Side-chain substitutions in a minibinder against a streptococcal serine protease

The site on this Streptococcus serine protease posed a mixed chemical problem. It presented an exposed strand edge, aromatic side chains and charges of both signs, so a binder had to satisfy backbone hydrogen bonds and cover nonpolar surface without stranding polar groups away from water.

Target sequence: MSKKLAMIVATILLFFSYISPTKAIANTIREPLTTEEKVISPNNLIYALNIDKTENGVMRCTGTYIGDNYLLTAGHCMTDRHGSLNSTQGVTAETNAASHPVAFKAFKKSVFSGNPFKPMSGYAGFQNFKNDVGLIKVTEPASVPLDTSGVHLTVHNDLQYLVGKTISTVGYSRYFKGDLTKTQGTVLRVEEDGTLTVDFYVAEQNSGSPVFYNGEIIGVVTGVADVPNCQGSPMCSKATITPFTMDMKAKLFDPNGIPVSVIE

Starting binder sequence: MSEQDFLLLEEMHRMRRFLEAYFEKQGDDSEEAREALREADDLIDRAEDGGDFEEALEDFEDAMEDVSEFIKNNDEEVLYQI

The two are predicted to dock like this:
């Protein structure tokens, strides 16, 4: 067995030393939303995304319907590892907020008709966390009216103000029974690239989940900061959040008519 | 799949993403690194297709001894997209 294959196996088994306690801890670190919570805006606007990337299969993410037939999500949910849309075919969006299970669809870009998939300008793909935000212009409107009056997107120009604050997120993961779950945690630090490290748990498919501060969406979940030698503690696994920036307001939100407030 | 099987599969996906980001951080684009990632992908595919998950894990438990010392000393954070 090659050293790298043996290293993969040993890394896998170190993660599995967490599994028995991780099962019990996972059930306490993200909570299912109650039926009452699910029907309240903006919780009832949060969708499980299935993004068809043809040669890369189906990417599962979370997105938020923010009005004008736009879904907000992470950039890497819609691109390949180089930031390209070449393999991206379409999306369906589903919700388990029981009052309006609405599927959204978007079609692959043609050269002449525009592209419904809109990653942040200059999103470079793999490991480009600071630009890892995107929009999807859906082509089939909701079958029922959707109330977006509770959706407020905000740029915090002083991200250091957020350090020590409690923020929350709501999203889907098949590893949490495909259910809409919530969690909250403390902003630990602002990284050099402007992303946030937060001590709440996120899993596969949570990418694109809205991140809330004082009832306003300030960014999306994009990743994990992980330490392999964590000895079964979920507290070592921290979330990476891509906050909205003035550059995103100028290049992503304003050009698409999406209102974003700025807090200096 | 049982609830336990889903949690194990999620951890395998995170480990696969961890390893890719780790190799990128080390500047390791060798064919050995690429093969290691492909074999991790094949294992995950076997587990998702059903039937072989626990057997695949047993096969890998026997193989881990050689790298345990390397991993014991790695406590640096690795960032990866999910």
């Amino acid at each position: 067995m090659s050293k790298k294959l043996a290293m993969i196996v040993a890394t896998i088994l170190l993660f599995f030393s967490y599994i028995s306690p991780t099962k019990a801890i996972a059930n306490t670190i993200r909570e299912p939303l109650t039926t009452e919570e699910k029907v309240i805006s903006p919780n009832n606007l949060i969708y499980a995304l299935n993004i068809d990337k043809t040669e890369n299969g189906v990417m599962r993410c979370t997105g938020t319907y923010i009005g004008d037939n736009y879904l907000l999500t992470a950039g890497h949910c819609m691109t390949d590892r180089h930031g390209s849309l070449n393999s991206t075919q379409g999306v369906t969006a589903e919700t388990n907020a029981a009052s309006h299970p609405v599927a959204f669809k978007a079609f692959k870009k043609s050269v002449f008709s525009g592209n419904p998939f809109k990653p942040m300008s200059g999103y470079a793909g793999f490991q480009n966390f600071k630009n890892d935000v995107g929009l999807i212009k859906v082509t089939e409107p909701a079958s029922v009216p959707l109330d977006t009056s509770g959706v407020h997107l905000t740029v915090h120009n002083d991200l250091q103000y957020l350090v020590g604050k409690t923020i929350s997120t709501v999203g889907y993961s098949r590893y949490f029974k495909g259910d809409l779950t919530k969690t909250q945690g403390t902003v630990l630090r602002v990284e050099e690239d402007g992303t946030l490290t937060v001590d709440f748990y996120v899993a596969e498919q949570n990418s694109g989940s809205p991140v809330f501060y004082n009832g306003e969406i300030i960014g999306v979940v994009t990743g994990v900061a992980d330490v392999p030698n964590c000895q079964g503690s979920p507290m070592c696994s921290k979330a990476t959040i891509t906050p909205f920036t003035m550059d995103m307001k100028a290049k992503l939100f304003d050009p698409n008519g999406i209102p974003v407030s700025v807090i200096e | 799949m049982s609830e336990q099987d889903f949690l194990l599969l999620e951890e395998m996906h995170r480990m696969r993403r961890f390893l890719e980001a780790y190799f990128e951080k080390q500047g390791d684009d060798s064919e050995e690194a690429r093969e290691a990632l492909r074999e991790a992908d094949d294992l995950i595919d076997r587990a998702e297709d059903g039937g072989d998950f626990e057997e695949a894990l047993e096969d890998f438990e026997d193989a881990m001894e050689d790298v345990s010392e390397f991993i014991k000393n790695n406590d640096e954070e690795v960032l990866y997209q999910i």

The 82-residue binder laid its first helix against target Y175 and F126, while its C-terminal strand paired with the target backbone at T222, V224 and D226. Each variant was made from, and compared with, the best design so far, called the working design. All structures and outcomes here were computed predictions, not laboratory measurements.

L8F+V78Q was predicted to diminish binding greatly. Binder L8, in the first helix, had made no lasting target contact, whereas V78, in the strand, had formed a backbone hydrogen bond with target D226. The variant could not be placed reliably on the target, so neither its contacts nor the responsible substitution could be identified.

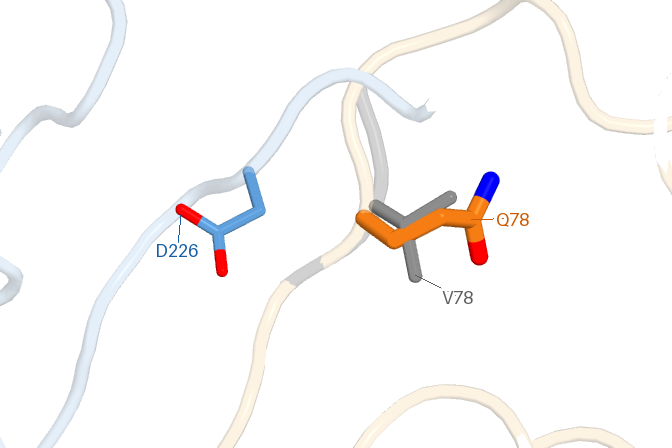
V78Q beside target D226, with the old side chain in gray, the new one in orange and target residues in blue. Dashes in these pictures mark polar contacts in a single prediction; only those that persist from model to model count as bonds in the text.

R14N+L79R was favored by the calculation and became the working design. In the first helix, N14 retained the arginine's hydrogen bond to the target V202 backbone but exchanged contacts with Y201, V224 and S237 for A203 and G232. In the strand, R79 preserved the leucine's contacts with target Q127, F129 and A225, and its long, charged side chain added a salt bridge to D193 and a hydrogen bond to T195. Either substitution could have produced the gain.

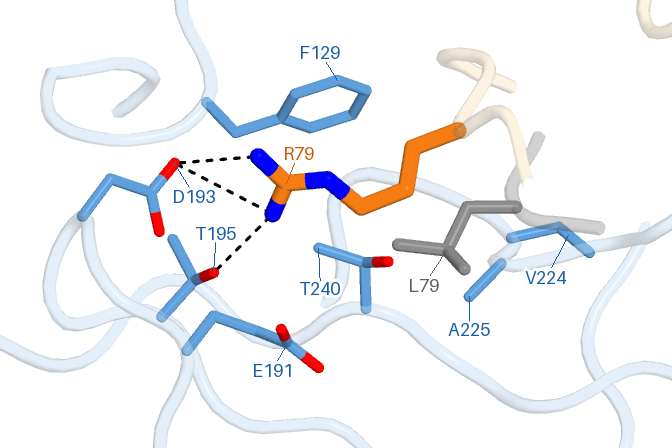
L79R among target F129, D193, T195 and A225.

Predicted binding was stronger with E11Q+M15Q, and both first-helix substitutions were carried forward. Binder E11 had rested against target I12 and P234, whereas Q11 only grazed Q231. Q15 kept the methionine's contact with target Q231 and gave up I8. Removing a charge from nonpolar surroundings may have helped, but the pair was not separated.

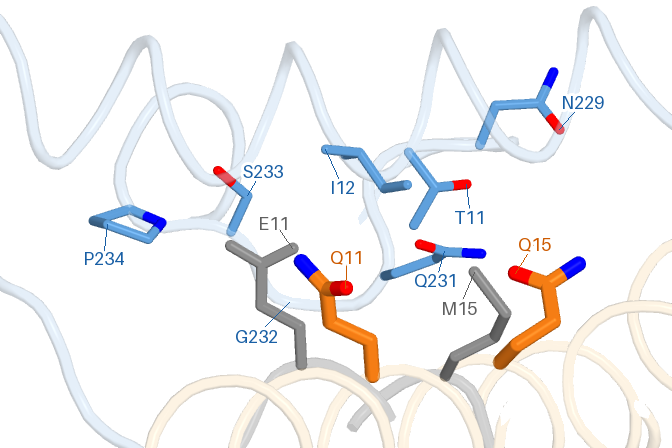
E11Q and M15Q near target I12, Q231 and P234.

A21N+E77K scored far below the working design. Binder A21, in the first helix, had lightly brushed target F126 and Q127. E77, in the loop before the strand, had formed a salt bridge with target R189 and lain against A225 and V227, despite the like charge of nearby E191. No reliable binding mode emerged for the variant. A lysine facing R189 was a plausible cause, although N21 may have contributed.

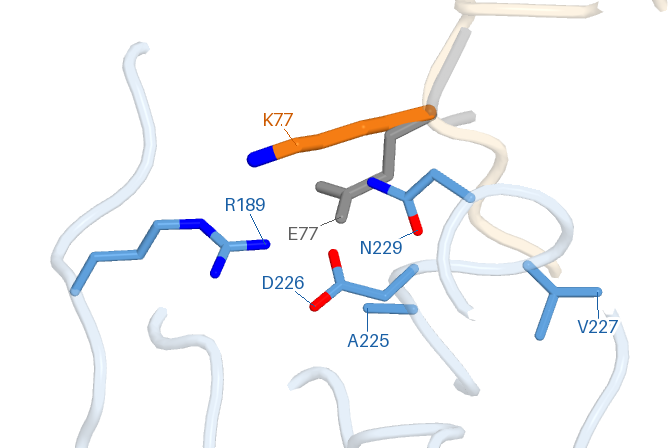
E77K near target R189, A225 and V227.

D59W+V78H was computed to be highly unfavorable. Binder position 59, in the third helix, stayed clear of the target with either side chain, and H78 kept the backbone bond to target D226. The binder nevertheless shifted, with F18 leaving target V227 and P228 and Q15 leaving Q231. New contacts with target Y201, G232 and P234 evidently did not compensate.

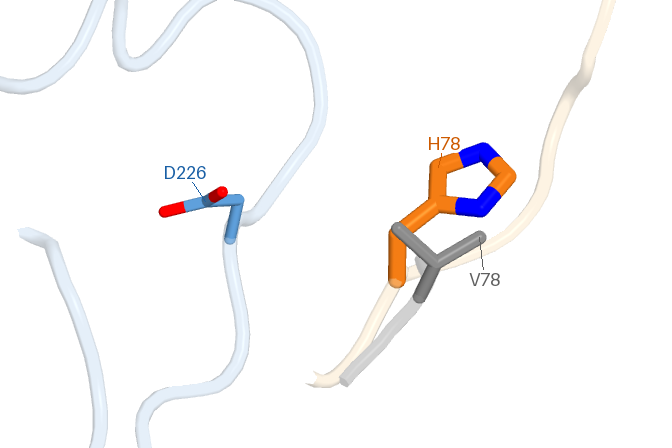
V78H beside target D226.

Q81P alone was strongly disfavored by the calculation. Binder Q81, in the strand, had nestled among target H76, F126 and F129, forming hydrogen bonds to Y123, D132 and the Q127 backbone. Proline lacks the side-chain amide for such bonds and also constrains the backbone. Either feature could have mattered in this sequence, for which no dependable complex was obtained.

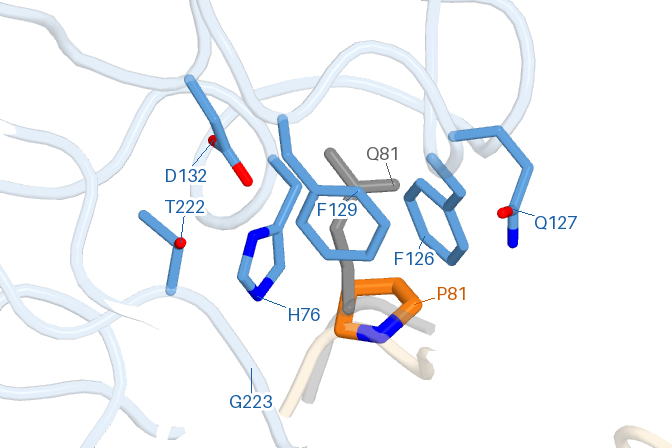
Q81P among target H76, F126, Q127, F129 and D132.

With E77G, predicted binding was much weaker. Glycine gave up the salt bridge to target R189 and the contacts with A225 and V227. The binder moved, F18 lost target V227 and P228, and I71 also lost P228. This single substitution suggested that the glutamate helped anchor the entry to the strand, although the flexibility of glycine may have added to the cost.

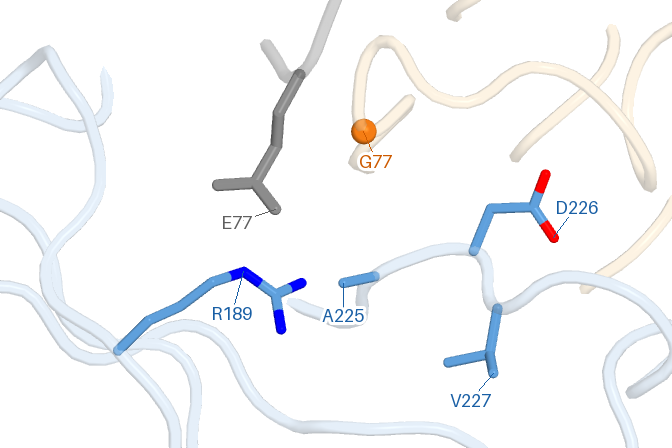
E77G near target R189, A225 and V227.

F18R+V78L was predicted to diminish binding. The ring of binder F18, in the first helix, had covered target D226, V227 and P228, whereas R18 contacted only D226, now through a salt bridge. L78 preserved the backbone bond, but the binder shifted, Y80 lost its hydrogen bond to target D226 and I71 left P228. The ion pair was apparently a poor exchange for nonpolar contact, though L78 may have shared responsibility.

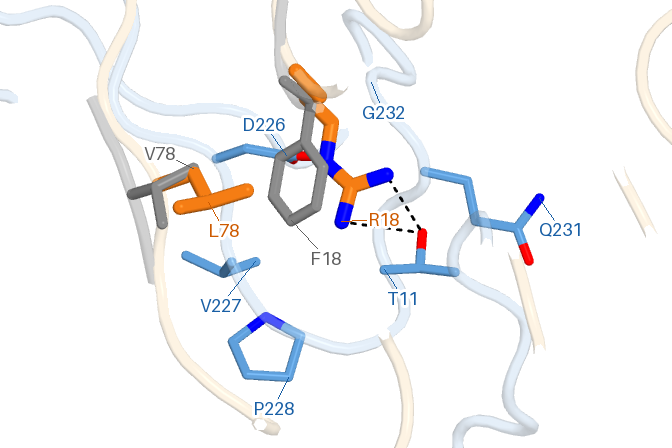
F18R and V78L near target D226, V227 and P228.

The calculation placed A21G+V78K far below the working design. Binder G21 kept only a glancing contact with target F126, and K78 still bonded to the D226 backbone. As with D59W+V78H, the binder slid so that F18 and Q15 lost their hold on target V227, P228 and Q231. Glycine tends to weaken helices and lysine suits strands less well than valine, so either could have caused the movement.

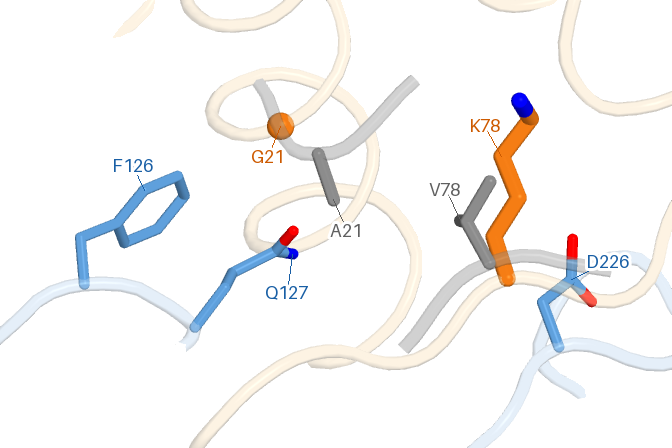
A21G and V78K with target F126, Q127 and D226.

E24W+I82T was computed to be unfavorable. In the first helix, W24 added target Q127 to the glutamate's contact with F126. At the C-terminus, T82 kept the backbone bond to target T222 and gained a hydrogen bond to S207, but lost the isoleucine's contacts with V202 and A203, and the binder shifted. This pocket may have preferred a nonpolar occupant, although the bulky tryptophan could also have been responsible.

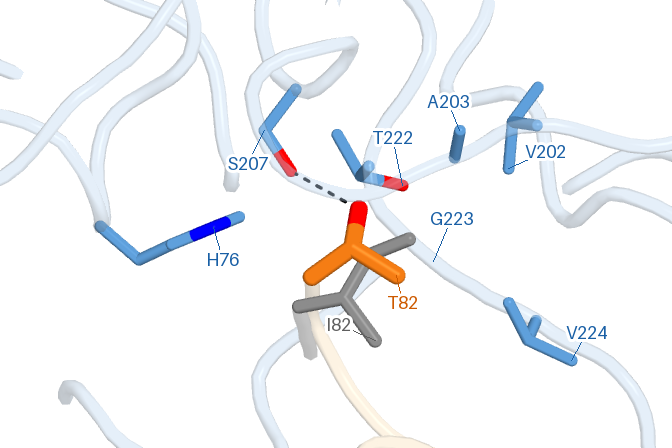
I82T among target V202, A203, S207 and T222.

Predicted binding was weaker for N74H+Q81H. Binder loop position 74 only skimmed target P228 and N229 with either residue. H81 stayed among target H76, F126 and F129 and kept the bond to D132, but replaced those to Y123 and Q127 with one to the N128 backbone. Binder I82 lost its backbone bond to target T222, suggesting that the ring disturbed the end of the strand, though H81 was not tested alone.

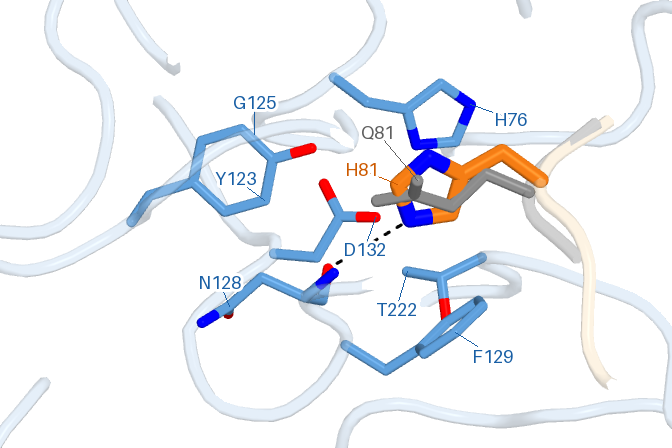
Q81H among target H76, Y123, N128, F129 and D132.

A40F was predicted to boost binding and was added to the working design. Neither alanine nor phenylalanine at this position in the binder's second helix made a persistent contact with the target, so the contacts did not explain the gain. Tighter packing within the binder was one untested possibility.

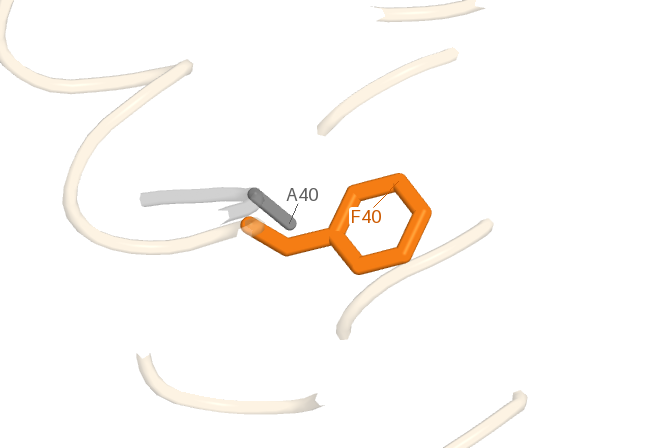
A40F, with no target residue close enough to be drawn.

The reversion R79L scored level with the working design, and arginine was retained. Leucine lost the salt bridge to target D193 and the hydrogen bond to T195 but kept Q127, F129 and A225. Elsewhere, binder E10 reached target F176 and N14 bonded to Y201. The arginine's polar contacts thus appeared dispensable here, hinting that R14N had supplied the earlier gain, although the surrounding sequence had since changed.

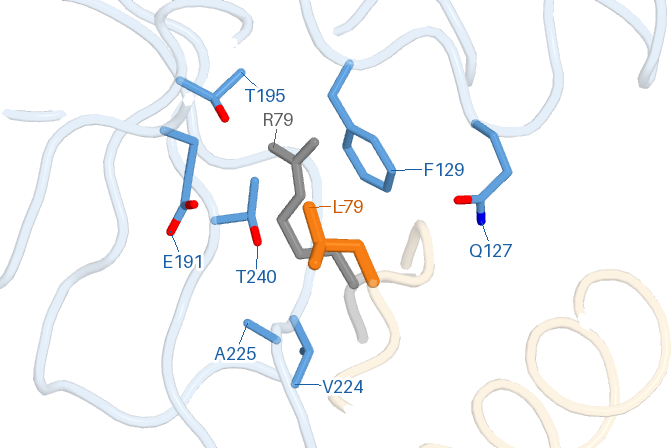
R79L near target Q127, F129, T195 and A225.

L7T+Q81P left predicted binding essentially unchanged and was not adopted. Binder position 7, in the first helix, had no stable target contact before or after. P81 lay against target H76, F126 and F129 without the glutamine's hydrogen bonds to Y123, D132 and Q127. Those bonds were therefore not always required. This variant differed from the earlier Q81P variant by both A40F and L7T, and the contacts did not reveal why proline was now tolerated.

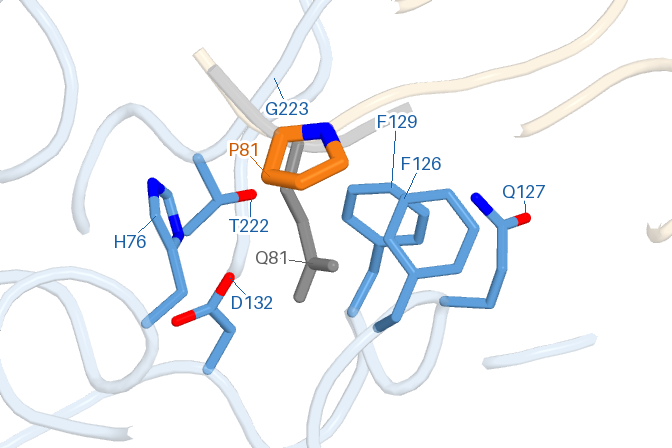
Q81P with target H76, F126, F129 and D132.

V78I was computed to be neutral, so valine stayed. The backbone bond to target D226 persisted. Isoleucine shares valine's β-branched shape, which favors strands and was absent from the glutamine, histidine, leucine and lysine tried earlier. This was consistent with a conformational preference, but each of those had been accompanied by another substitution and tested before A40F.

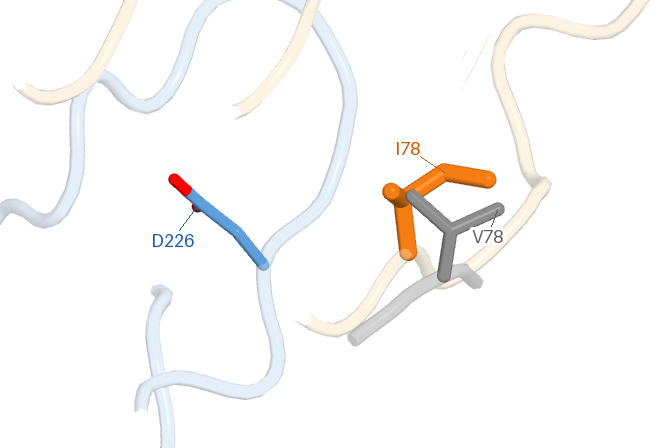
V78I beside target D226.

L7Y+I82V was neither favored nor disfavored by the calculation and was set aside. Binder Y7 reached target I29, F176 and Y201, where leucine had made no lasting contact. The smaller V82 kept target A203 and the backbone bond to T222, exchanging V202 and V224 for S207 and G223. Both substitutions may have been harmless, or a gain from one may have offset a loss from the other.

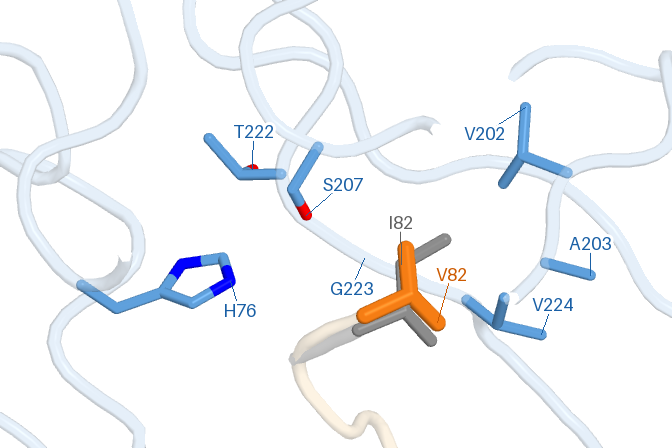
I82V among target V202, A203, S207, T222 and V224.

The best design overall combined E11Q+R14N+M15Q+A40F+L79R. Its interface was modelled with confidence, and its predicted binding was much stronger than that of the starting design.

Final binder sequence: MSEQDFLLLEQMHNQRRFLEAYFEKQGDDSEEAREALREFDDLIDRAEDGGDFEEALEDFEDAMEDVSEFIKNNDEEVRYQI

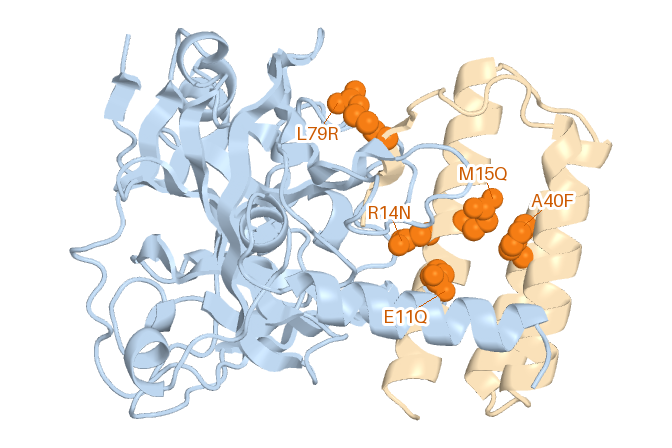
The final complex, with the target in pale blue, the binder in pale orange and side chains that differ from the start as orange spheres.

Taken together, the predictions favored a binder strand paired through positions 78, 80 and 82 with target D226, V224 and T222. Glutamate at binder position 77, facing target R189, had the clearest support. Valine or isoleucine suited position 78, and position 79 accepted leucine or arginine against target F129 and A225. Glutamine was the most dependable choice at 81, bonding to target Y123 and D132, and a branched nonpolar residue appeared to suit 82, beside target A203.

In the helices, the predictions favored keeping F18 over target V227 and P228, with neutral amides at binder positions 11, 14 and 15 and phenylalanine at 40. The roles of F18 and the amides were inferred only from paired substitutions. The changes to avoid were removing or reversing the charge at 77 and, less certainly, placing residues without β-branching at 78, arginine at 18, threonine at 82, or histidine or proline at 81, the last being tolerated in only one sequence context. Added salt bridges and hydrogen bonds did not reliably strengthen predicted binding, and every variant in which the binder shifted on the target was disfavored.